The target is phosphoribosyl-dephospho-CoA transferase from Nitrobacteraceae.

Target sequence: MSDPLIPLPLRPHDLLWIDEPRTLISDSSTPAWVFAALDAAPVVVVRRGRAAAGLIPVGIRGAARCERFAGAISVGSVTKRINPSDLLIARHEPSAARFAAIPALRGFSAVEAAWSELRLPWGPVGSVGFELATGIPAATVSSDLDLVIYAVSPLSERDGGALLQSVDAVDGVADIQVETPQGCFSLREYCDGRSLRRRLKTCDGSRLVRDPWSITEGDLQ

Starting minibinder sequence: MFESLDRKLAEIARKLSRLTVESSREEFEEVKRLLEEAMAEAKEVMREVEASGDSEPTLELAALFYQYLKLKAARFKALFRYFEHHHHQ

Every structure and outcome here is a computed prediction, and none is a laboratory measurement.

## Trial 1: S17E

Ser17, on the binder's first helix, hydrogen-bonds to the backbone of target Glu93. Consider S17E, which is predicted to improve binding and becomes the working design. The glutamate gives up that bond but rests against target His92 and Glu93 and hydrogen-bonds to His92, so its longer reach may be what helps.

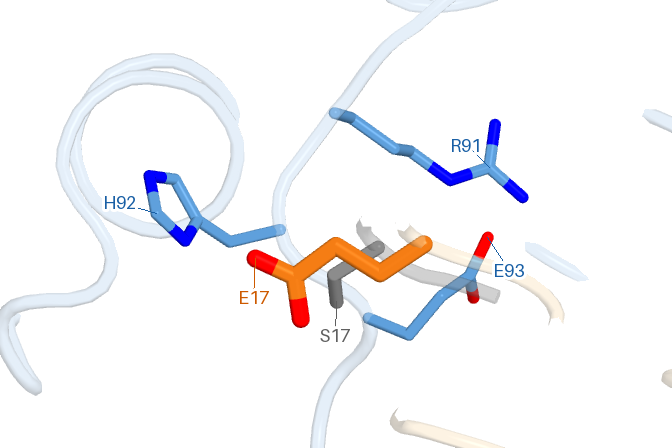
S17E, with the old side chain in gray, the new one in orange, and target Arg91, His92 and Glu93 in blue. These views use one predicted model apiece and draw its polar contacts as dashes; the discussion ignores those that don't recur across predictions.

## Trial 2: L16Y/R75V

Binder Leu16 lies against target Glu93. Arg75, on the binder's third helix, hydrogen-bonds to the target backbone at Leu88 and Ile89, forms salt bridges with Glu93 and Glu112, and sits against the like-charged Arg91.

Carrying L16Y/R75V, the binder is expected to attach far less firmly, and it cannot be placed reliably on the target. Valine can make none of arginine's polar contacts, a likely cause, though Tyr16 may contribute.

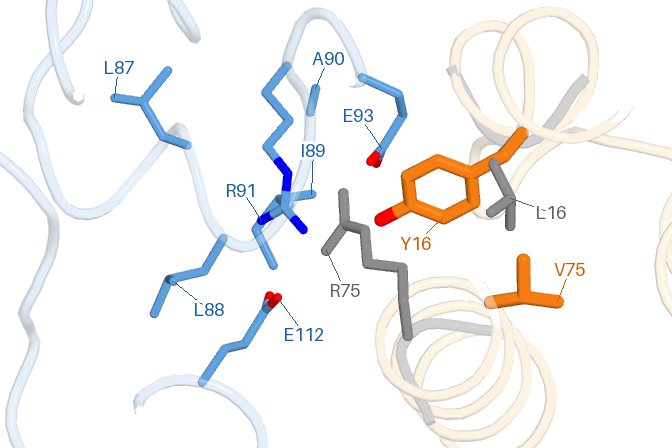
L16Y/R75V laid onto the earlier design's pose, near target Leu88, Ile89, Glu93 and Glu112.

## Trial 3: Q67F/L79I

On the third helix, binder Gln67 leans on target Phe99, while binder Leu79 only grazes target Ile89. Set against the working design, Q67F/L79I is judged far worse in predicted binding. No dependable complex emerges to explain why. The ring may crowd Phe99, or the beta-branched isoleucine may suit the helix poorly.

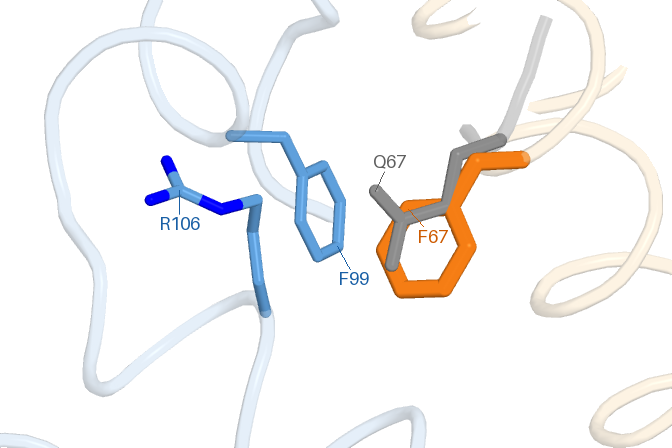
Q67F beside target Phe99 and Arg106.

## Trial 4: Y68V

Binder Tyr68 hydrogen-bonds to the backbone of target Pro94 and lies across Ser95, Ala96 and Phe99. Predicted binding by Y68V trails far behind that of the working design, and the binder's position becomes uncertain. Valine has neither the ring nor the hydroxyl, so it probably cannot cover this junction of loop and helix.

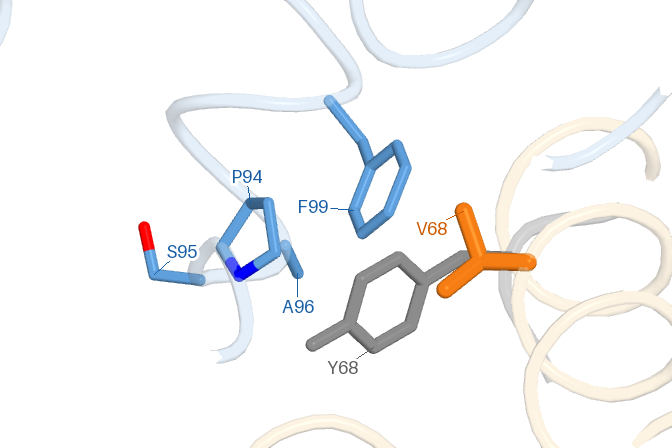
Y68V with target Pro94, Ser95, Ala96 and Phe99.

## Trial 5: R75K

Binder Arg75 links the target's backbone to its Glu93 and Glu112. Consider R75K, which keeps the positive charge and is predicted to weaken binding greatly. The modelled placement is unreliable. Charge alone seems insufficient: arginine's flat guanidinium group can spread hydrogen bonds among several partners in a way that lysine's single amine cannot match.

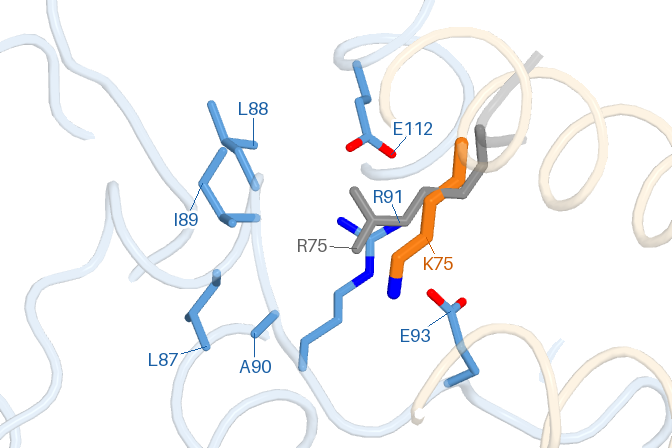
R75K laid onto the earlier design's pose, with target Leu88, Ile89, Glu93 and Glu112.

## Trial 6: R75D

This substitution puts a short acid in place of the same salt-bridging arginine. With R75D, the binder is expected to hold far less firmly, again with no clear bound arrangement. Aspartate presumably loses arginine's network, and target Glu93 and Glu112 may also repel it.

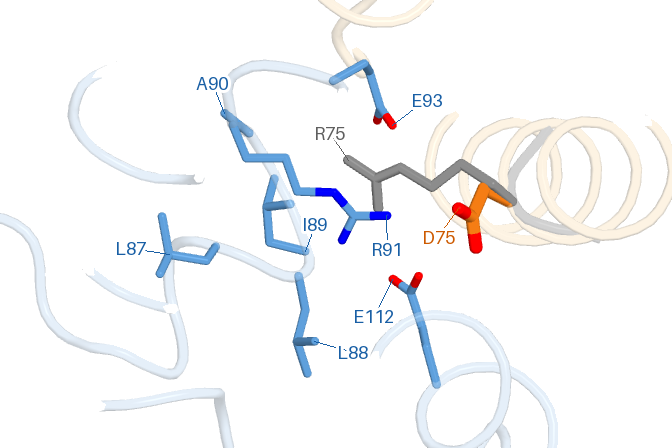
R75D laid onto the earlier design's pose, near target Arg91, Glu93 and Glu112.

## Trial 7: F65Y/L71F

Binder Phe65 touches target Ala96, and binder Leu71 meets target Phe99 and Ser109. Compared with the working design, F65Y/L71F is judged far better in predicted binding, and both substitutions carry forward.

Tyr65 still touches Ala96, while Phe71 keeps leucine's partners and adds target Ala110 and Ala113. Elsewhere, binder Glu17 gains a hydrogen bond to the backbone of target Glu93, as binder Leu16 eases away from that residue. A larger ring covering more of a mostly nonpolar patch is a plausible explanation, although neither substitution is tested alone.

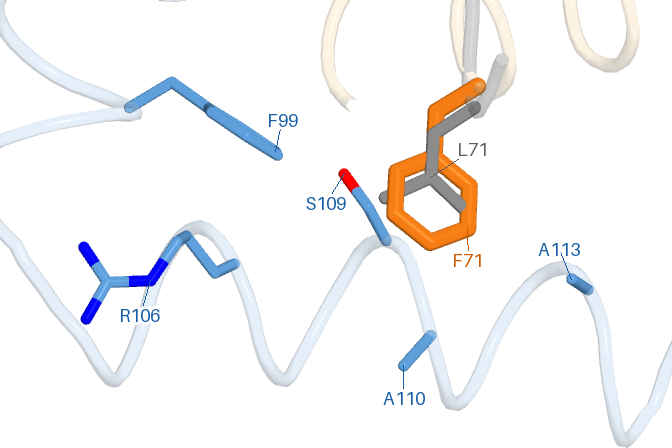
L71F among target Phe99, Ser109, Ala110 and Ala113.

## Trial 8: E17A

Binder Glu17 now hydrogen-bonds to both target His92 and the backbone of Glu93. Computed binding by E17A falls far short of the working design's. Alanine merely brushes target Arg91 and Glu93, which suggests that this loop needs a hydrogen-bonding partner.

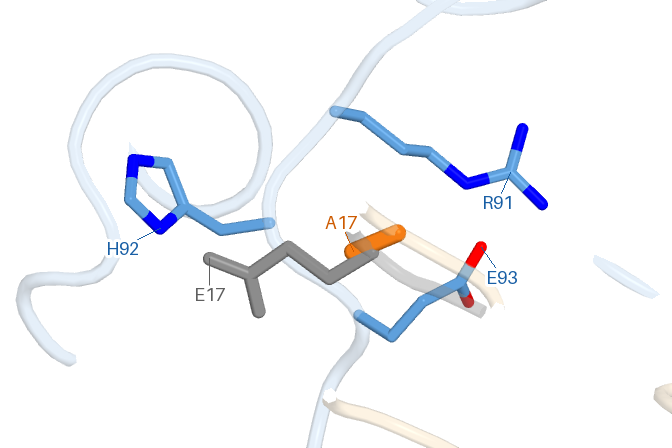
E17A facing target Arg91, His92 and Glu93.

## Trial 9: D54A

Asp54 sits in a binder loop and has no lasting contact with the target. Consider D54A, which improves predicted binding and joins the working design. Ala54 also stays off the target, though binder Leu64 now reaches target Arg106. The effect may be indirect, since local contacts do not explain it.

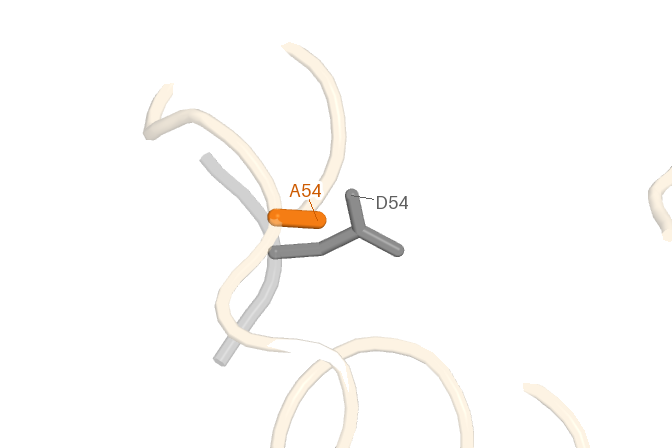
D54A, with no target residue close enough to be drawn.

## Trial 10: E17S/K70V/Y82L

Binder Glu17 holds target His92 and Glu93, binder Lys70 has no regular target partner, and binder Tyr82 rests on target Ile89. Carrying E17S/K70V/Y82L, the binder is expected to attach more firmly, so this becomes the working design.

Ser17 keeps the backbone bond to Glu93 but loses His92. Neither Val70 nor Leu82 consistently touches the target, and binder Leu64 lets go of target Arg106. These losses do not account for the gain, and no single substitution can take the credit. Serine does retain a hydrogen bond to the loop, perhaps why it is tolerated where alanine is not.

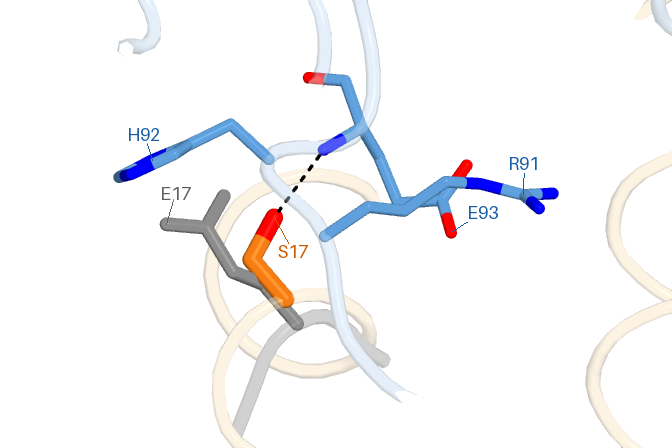
E17S next to target Arg91, His92 and Glu93.

## Trial 11: Q67L/K72R

Binder Gln67 contacts target Phe99, and binder Lys72 forms a salt bridge with target Glu93, close to the positive Arg91. Weighed against the working design, Q67L/K72R is judged about equal in predicted binding and is not kept.

Leu67 still meets Phe99. Arg72 preserves the salt bridge and adds a hydrogen bond to target Ser109, while remaining near Arg91. Both residues seem to fill the old roles, and the extra bond brings no evident net benefit.

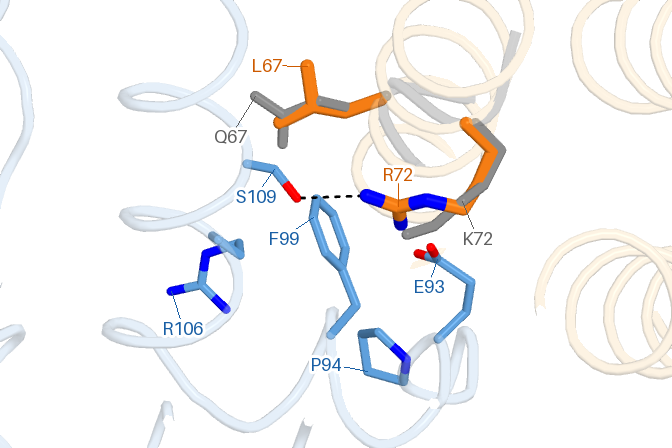
Q67L/K72R with target Glu93, Phe99 and Ser109.

## Trial 12: L16Y/S17A/Y68H

Binder Leu16 now only skims target Glu93, while binder Ser17 and Tyr68 hydrogen-bond to the target backbone at Glu93 and Pro94, respectively. Predicted binding by L16Y/S17A/Y68H lags far behind that of the working design, with no trustworthy complex to inspect.

Alanine removes a hydroxyl, and histidine lacks tyrosine's reach. Both are reasonable suspects given E17A and Y68V, but their effects cannot be separated from that of Tyr16.

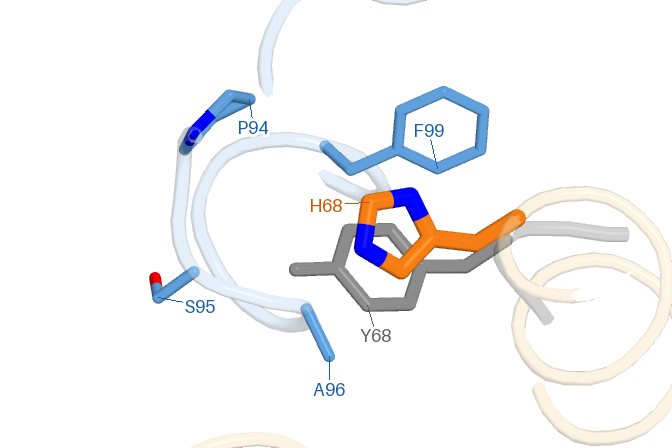
Y68H beside target Pro94, Ser95, Ala96 and Phe99.

## Trial 13: L16I/Q67A/R75N

Binder Leu16 lies at the fringe of target Glu93, binder Gln67 sits against target Phe99, and binder Arg75 holds its polar network. Consider L16I/Q67A/R75N, which sharply worsens predicted binding and leaves the docking uncertain. Asparagine is short and neutral, and the result fits the other replacements of Arg75, although the accompanying substitutions may add to the loss.

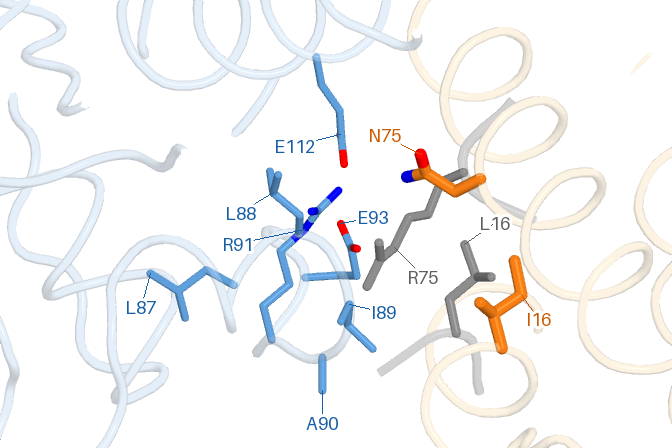
L16I and R75N near target Leu88, Ile89, Glu93 and Glu112.

## Trial 14: L5I/F71L/L79Y

In the working design, Phe71 covers target Phe99, Ser109 and Ala110. Binder Leu79 just reaches target Ile89, and Leu5, on the first helix, makes no sustained target contact. With L5I/F71L/L79Y, the binder is expected to attach much less firmly.

Ile5 stays clear of the target, and Leu71 loses Ala110. Tyr79 settles against Ile89 and hydrogen-bonds to its backbone, while binder Leu64 regains target Arg106. Losing the ring at position 71 may outweigh these additions, in line with trial 7, though this trial does not isolate it either.

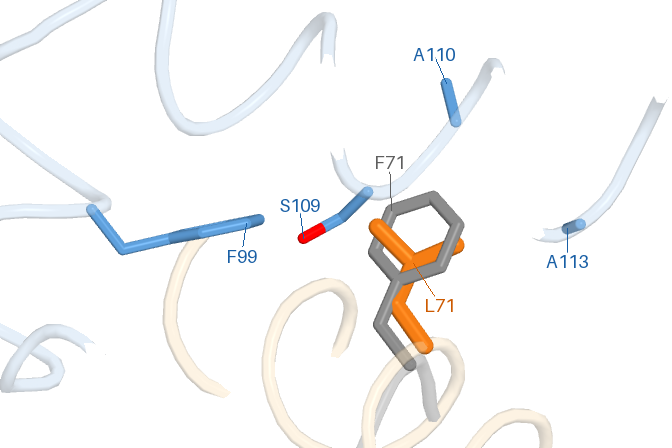
F71L with target Phe99, Ser109, Ala110 and Ala113.

## Trial 15: Y65W

Binder Tyr65 rests on target Ala96. Beside the working design, Y65W is judged worse in predicted binding and is set aside. Tryptophan makes only glancing contact with Ala96, so its bulkier double ring probably fits less closely than phenylalanine or tyrosine.

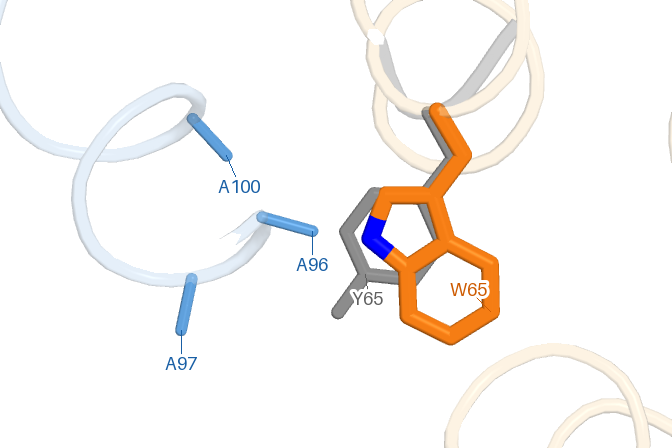
Y65W near target Ala96, Ala97 and Ala100.

## What this target wants

The best design overall comes from trial 10. It differs from the start by D54A/F65Y/K70V/L71F/Y82L and is predicted to bind far better, with a confidently modelled interface.

Final sequence: MFESLDRKLAEIARKLSRLTVESSREEFEEVKRLLEEAMAEAKEVMREVEASGASEPTLELAALYYQYLVFKAARFKALFRLFEHHHHQ

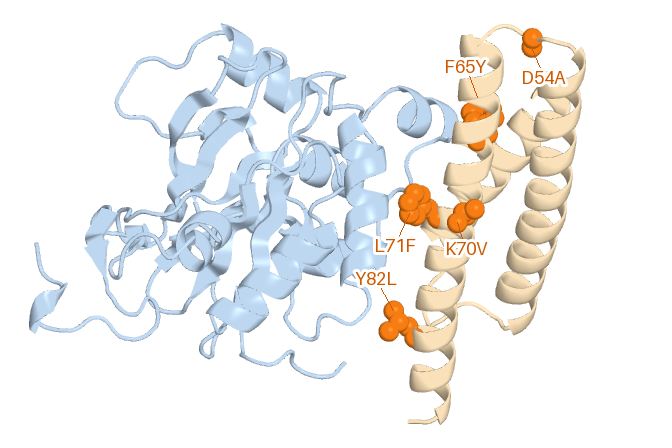
The final complex, with the target in pale blue, the binder in pale orange, and side chains that differ from the start as orange spheres.

The predictions favor a binder whose third helix carries most of the interface. Position 75 calls for arginine, joining the target backbone at Leu88 and Ile89 to Glu93 and Glu112. Position 68 calls for tyrosine, with its hydrogen bond to target Pro94 and its ring over Ser95, Ala96 and Phe99. Binder Phe71 and Tyr65 are favored as a pair, the first meeting target Phe99, Ser109 and Ala110, and the second Ala96. On the first helix, position 17 prefers a side chain that hydrogen-bonds to the target loop, as serine and glutamate do.

Binder Lys72 supplies another salt bridge to target Glu93, and arginine is tolerated there alongside Leu67. Binder Leu9 and Leu64 add nonpolar contacts with target Ala96 and Ala100, though neither is varied.

The predictions argue against replacing Arg75, even with lysine, and against shrinking Tyr68 or placing alanine at 17 or tryptophan at 65. They also caution against treating added contacts as proof of progress, since a variant can gain some and still rank lower.